An exposed β-strand poses a mixed chemical problem for a binder: its backbone offers hydrogen bonds, while its side chains alternate between charges that need partners or water and nonpolar surfaces that favor burial. The site considered here, on a MaoC-like domain-containing protein from Gammaproteobacteria, combines such a strand with neighboring strands, loops and a little helix. All structures are models, and computation, not measurement, decides whether an edit strengthens, weakens or maintains binding.

The target sequence is MLYLEDLHVGDRFISRAYEMTVDEIKQFAHQFDPQPFHTNEIEAANHPIFKGLAASGWHTSAVTMRLWTECFPVAYGLIGSEAQVRWPRPTRAGDQIHVEVEITEIKPSKSKPDRAIVSYTTETLNQNGEAVLLGNTKILVFSKNYRPDL

The starting 72-residue minibinder is MKRPRVFIFVPDDLTEAEAEAIEAAVEAAAKANPAIDEYLLFYKVGGEYHVALFTPEGPTNEGSNGLRVRRR

Binder strand 5 pairs with the target backbone at R12 and I14, while binder strands 1 to 3 cover adjacent side chains. Every edit is made in the binder, and each mutant is compared with the parent, the best design up to that point.

The first mutant changes P to L at position 59, G to A at 66 and L to I at 67. Loop residue P59 has no lasting target contact, G66 grazes target I14, S15, R16 and C71, and L67 lies against target I14 and pairs with its backbone. Computed binding goes up, and this becomes the parent. I67 keeps both interactions, L59 makes none, and A66 meets target C71. The added methyl may fill a gap, and isoleucine suits a strand, but neither effect is isolated.

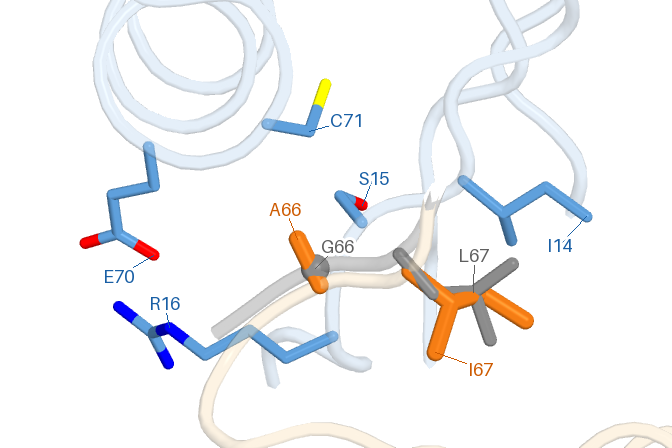
L to I at 67 and G to A at 66 near target I14 and C71, with old side chains gray, new ones orange and target residues blue. The close-ups each come from a single predicted structure, whose polar contacts are dashed; a bond that most other predictions lack is treated as absent in the text.

Next come R to F at position 3, a loop residue with no regular partner, and I to D at 67, which covers target I14. Computed binding goes down sharply. F3 finds no partner, while D67 only brushes target I14 and C71 and loses the backbone bond. A charge probably fits this nonpolar spot poorly.

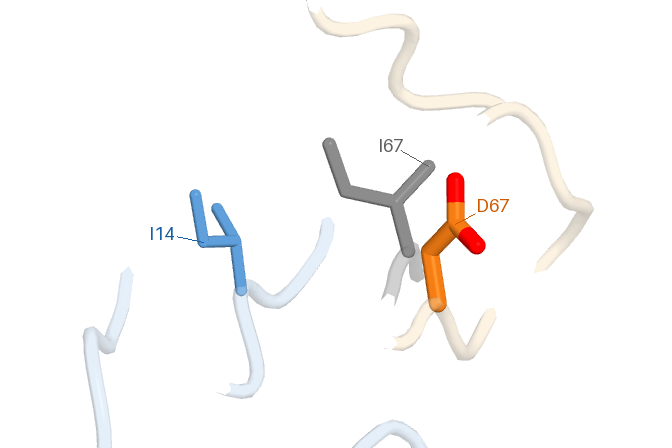
I to D at 67 beside target I14.

Another mutant combines F to V at position 9, A to G at 66 and I to L at 67. F9, in strand 1, touches target A17, Q96 and Q127; the other two meet target C71 and I14. Computed binding goes down. V9 reaches only Q96, G66 merely skims the surface, and L67 retains I14. Undoing two earlier edits may explain the decline, though valine could contribute.

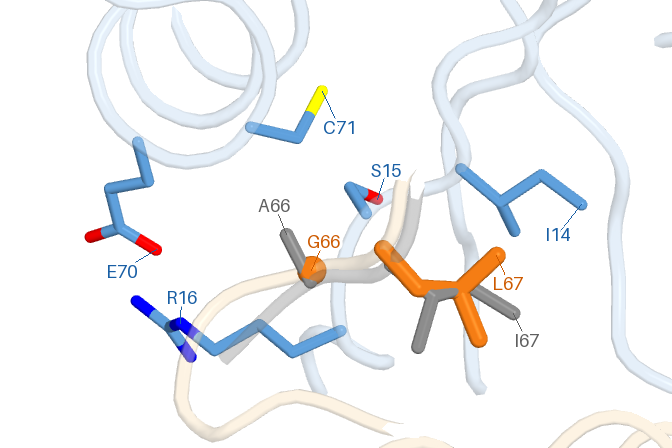
I to L at 67 and A to G at 66 near target I14 and C71.

The edits F to Q at position 42, N to Q at 65 and I to V at 67 follow. F42, in strand 2, covers target R16, A17 and H98; N65 and I67 bond to the target backbone at R16 and I14. Computed binding goes down steeply. The backbone bonds survive and Q65 reaches target E70, while Q42 bonds to the target S15 backbone but leaves H98. Lost nonpolar surface at 42 and 67 plausibly outweighs these gains.

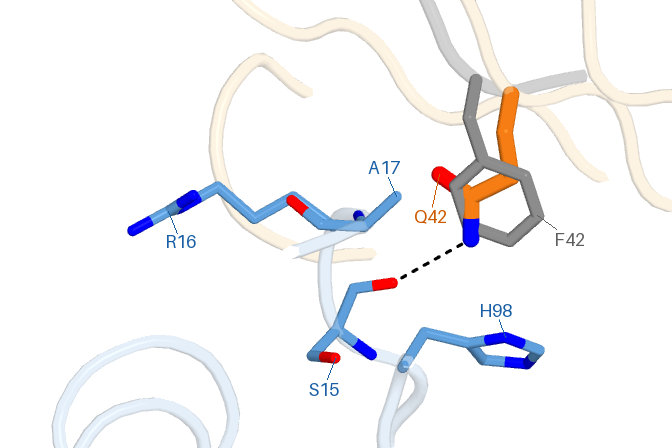
F to Q at 42 among target S15, R16, A17 and H98.

R to K at position 5 is paired with V to W at 69. R5 forms a salt bridge with target E100, near the like charge of target R12, and V69 pairs with the R12 backbone. Computed binding goes down by a wide margin. K5 keeps the bridge and W69 adds contact with R12, so the contacts do not explain the loss.

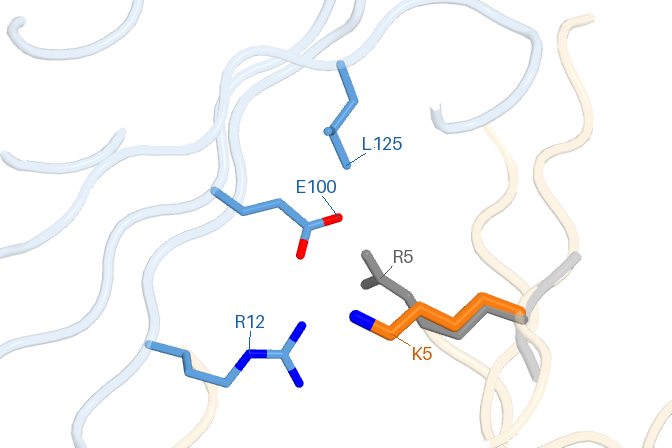
R to K at 5 near target R12, E100 and L125.

The same partners of target E100 and R12 then receive R to L at position 5 and V to A at 69. Again computed binding goes far down, and the model cannot place the binder reliably. Leucine cannot form the salt bridge, and alanine favors strands less than valine; either could matter.

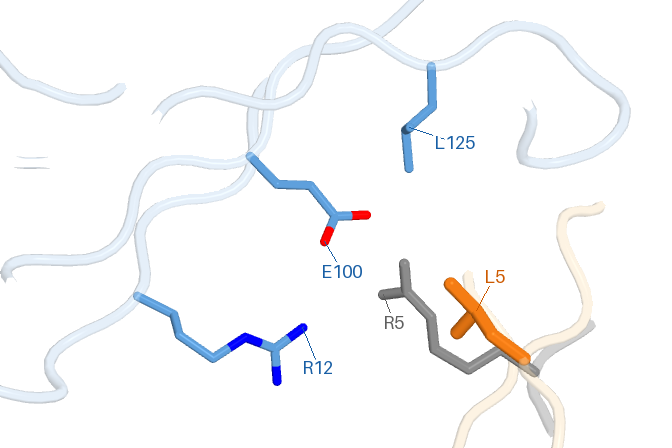
R to L at 5, overlaid on the parent's pose, near target R12 and E100.

Toward the binder's end, a mutant carries R to Y at position 68 and R to A at 71. R68 bridges to target D11, bonds to the target D6 backbone and rests on target F13; R71 touches target G10 and bridges to target E102. Computed binding goes up, and both edits are kept. Y68 hydrogen-bonds to D11 and lies against it and F13, while A71 retains G10 and gains a backbone hydrogen bond to D11. This closer fit may compensate for the lost salt bridges.

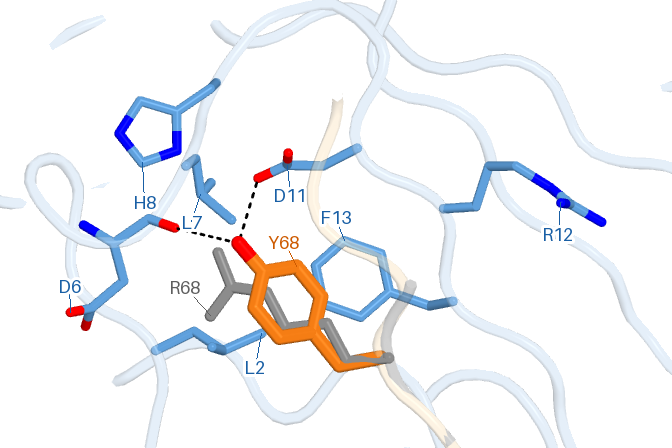
R to Y at 68 near target D6, D11 and F13.

The new parent receives F to Y at position 7, F to M at 42 and A to S at 66. F7 covers target H98, L125 and G129, F42 spans target R16, A17 and H98, and A66 meets target C71. Computed binding goes down. Y7 and S66 keep their partners, but M42 loses R16, to which binder Y49 now hydrogen-bonds. Losing the ring or burying new hydroxyls could be the cost.

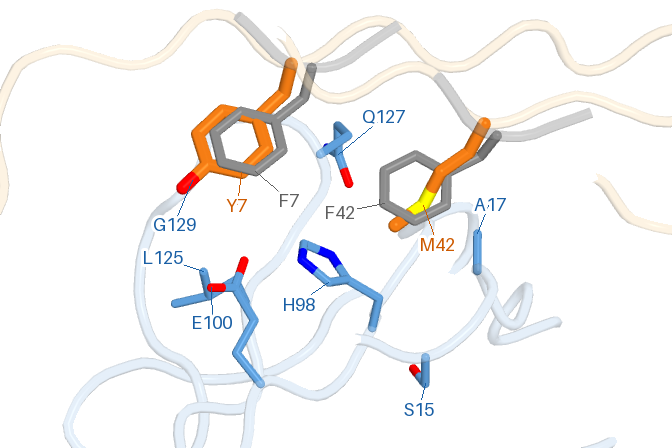
F to Y at 7 and F to M at 42 near target A17, H98 and L125.

F to M at position 9, I to A at 67 and V to I at 69 alter the residues facing target A17, Q96 and Q127, target I14, and target R12, respectively. Computed binding goes down heavily. M9 loses A17, and A67 keeps its backbone bond without covering I14. Although I69 and binder F42 now reach I14, they may not replace a large side chain at 67.

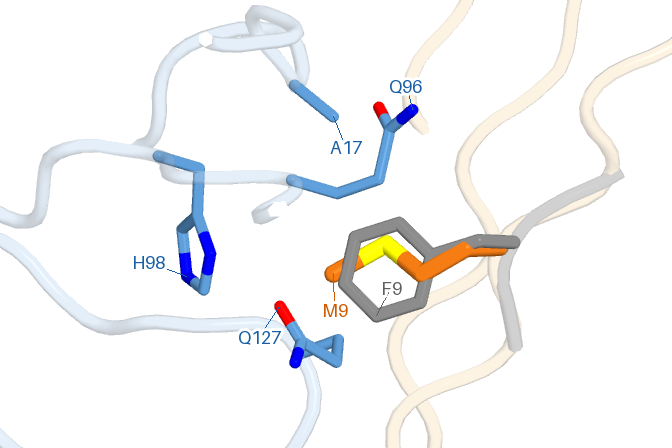
F to M at 9 near target A17, Q96 and Q127.

E to Q at position 38 edits the strand 2 residue that bridges to target R12, and A to E at 66 edits the neighbor of target C71. Computed binding goes far down, leaving no dependable model of the complex. Removing a salt bridge and placing an acid near target E70 are both plausible causes.

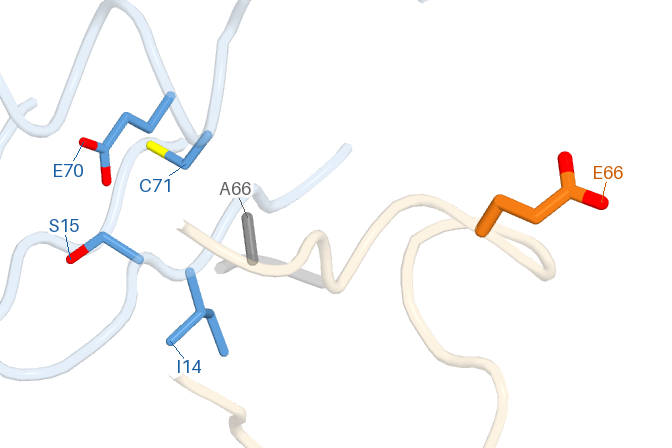
A to E at 66, overlaid on the parent's pose, near target E70 and C71.

A further mutant has F to N at position 9, Y to Q at 49 and V to L at 69. F9 touches target A17, Q96 and Q127, Y49 in strand 3 leans on target R16, and V69 pairs with target R12. Computed binding holds about level, and the parent stays. N9 keeps only Q96, Q49 still meets R16, and L69 adds side-chain contact with R12. Neither ring seems essential.

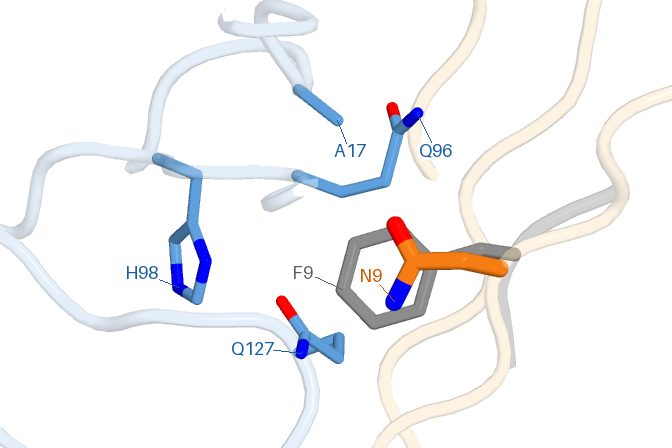
F to N at 9 near target A17, Q96 and Q127.

F to N at position 9 recurs with F to N at 42, replacing both rings beside target A17. Computed binding goes down. N9 again touches only target Q96; N42 bonds to the A17 backbone but gives up target R16 and H98. Since N9 is tolerated in the preceding mutant, position 42 is the likelier cause.

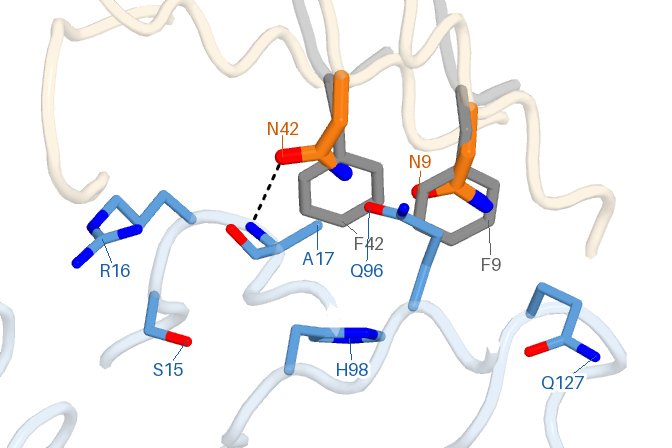
F to N at 42 and at 9 near target R16, A17, Q96 and H98.

Y to K at position 68, V to T at 69 and A to F at 71 change the stretch that holds target G10 through F13. Computed binding goes down greatly. None of the new residues maintains a target contact, suggesting that this end of the strand pairing comes apart, though the responsible edit is unknown.

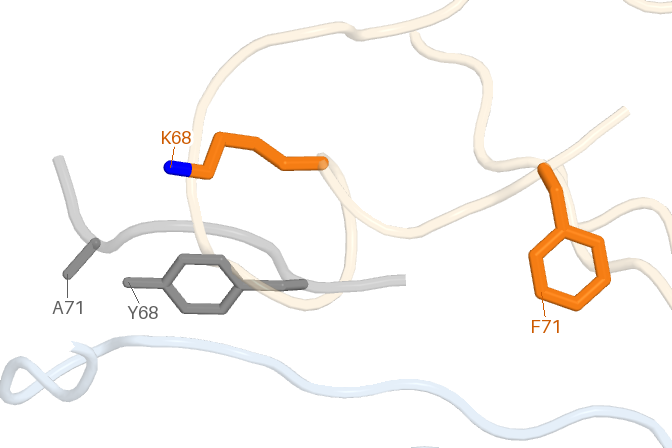
Y to K at 68 and A to F at 71, with the old binder overlaid on the new pose and no target residue close enough to draw.

R to L at position 5, E to Q at 38 and N to I at 65 come together next. R5 and E38 bridge to target E100 and R12, and N65 bonds to the target R16 backbone. The outcome is a large step down in computed binding, with the binder's placement uncertain. Losing both salt bridges is the likely reason.

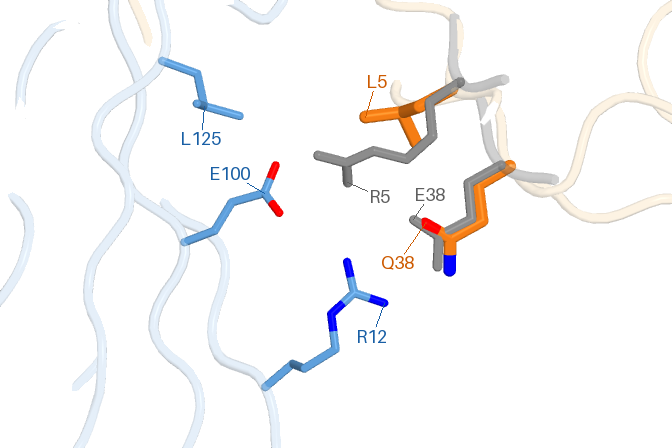
R to L at 5 and E to Q at 38, overlaid on the parent's pose, near target R12 and E100.

Y to Q at position 49 and Y to R at 68 replace the rings against target R16 and target D11 and F13. Computed binding is essentially unchanged, so the parent remains. Q49 keeps R16, and R68 recovers its original contacts. Both residues appear workable at 68, hinting that A71 contributes to the earlier gain.

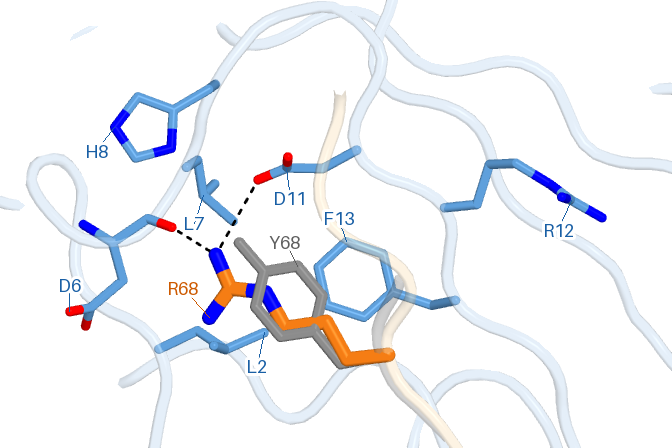
Y to R at 68 near target D6, D11 and F13.

F to V at position 9, facing target A17, Q96 and Q127, is now combined with R to P at 70, a loop residue that touches and hydrogen-bonds to target H8. Computed binding goes up, making this the parent. V9 retains Q96 and Q127, and P70 only grazes target D11. The reduced contacts do not explain the gain; proline may stiffen the tail.

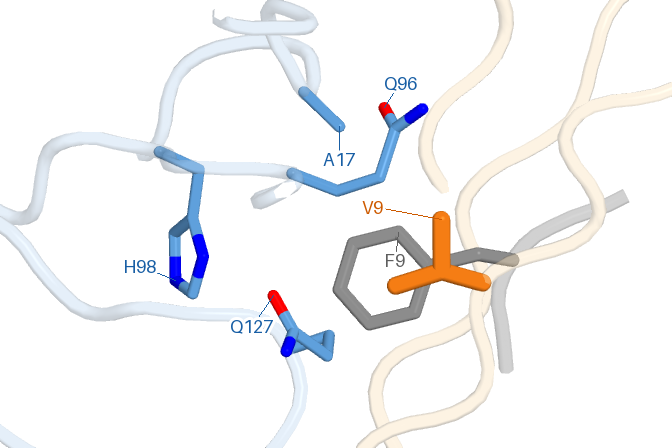
F to V at 9 near target A17, Q96 and Q127.

R to Q at position 5, the partner of target E100, accompanies P to R at 70, beside target D11. Computed binding goes down drastically, and no trustworthy arrangement emerges. Earlier parents dock well in the models with R70, so the lost charge at 5 is the stronger suspect.

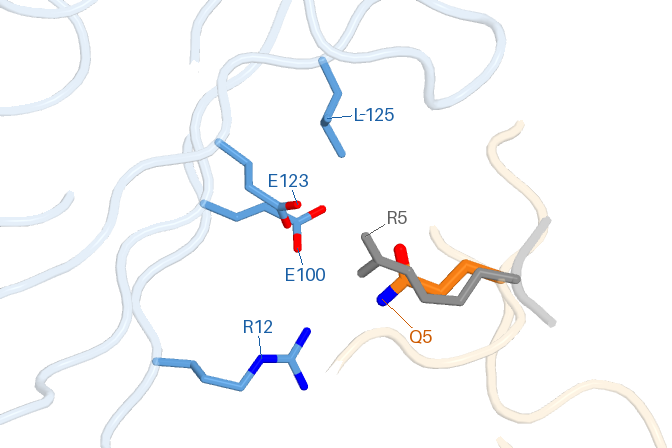
R to Q at 5, overlaid on the parent's pose, near target R12 and E100.

F to Y at position 42 and Y to E at 49 edit two neighbors of target R16, the former also touching target A17 and H98. Computed binding goes a long way down. E49 gains a salt bridge to R16, but Y42 loses H98. An exposed ion pair may not repay disturbed packing at 42.

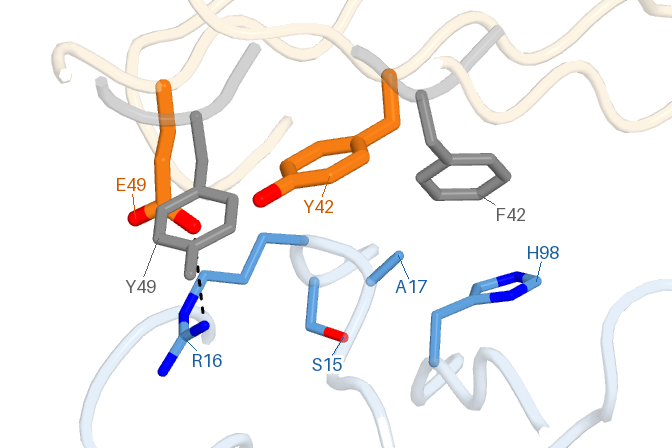
F to Y at 42 and Y to E at 49 near target R16, A17 and H98.

E to Y at position 38 and A to I at 66 enlarge the partners of target R12 and C71. Computed binding goes down substantially. Y38 hydrogen-bonds to target R12 and E100 in place of the salt bridge, and I66 still meets C71, while binder V9 and V51 lose target Q127 and R16. Lost charge and crowding may both contribute.

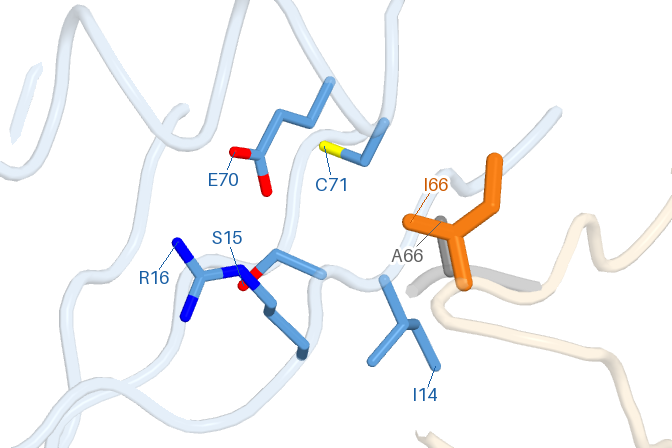
A to I at 66 near target I14, E70 and C71.

The best design is thus the parent carrying V9, L59, A66, I67, Y68, P70 and A71. Its computed binding is far above that of the start, and its interface is modelled with confidence.

Its sequence is MKRPRVFIVVPDDLTEAEAEAIEAAVEAAAKANPAIDEYLLFYKVGGEYHVALFTPEGLTNEGSNAIYVPAR

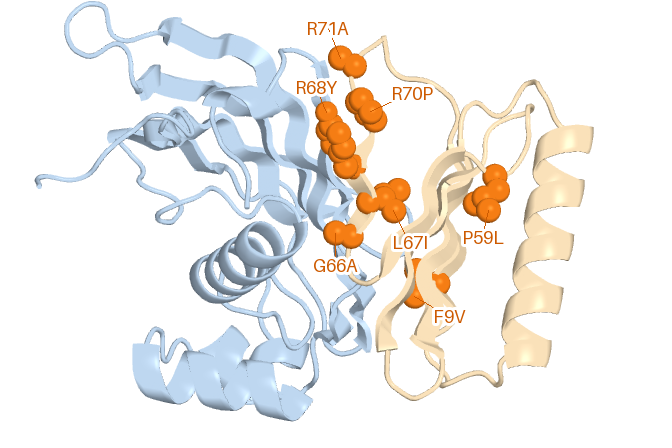
The final complex, with the target pale blue, the binder pale orange and side chains that differ from the start as orange spheres.

The predictions favor a binder that pairs its backbone with target R12, I14 and R16 and surrounds that seam with fitted side chains. These include a small alanine at 66 against target C71, a large aliphatic residue at 67 over target I14, and phenylalanines at 7 and 42 around target H98. They also favor R5 opposite target E100 and E38 opposite target R12. Position 68 accepts tyrosine or arginine against target D11 and F13, position 69 valine or leucine, and positions 9 and 49 some smaller residues, while proline and alanine suit 70 and 71.

Because every mutant combines edits, these preferences remain inferences. They argue against neutralizing either salt bridge, adding bulk or charge at 66, shrinking or charging 67, and trading the ring at 42 for a polar contact.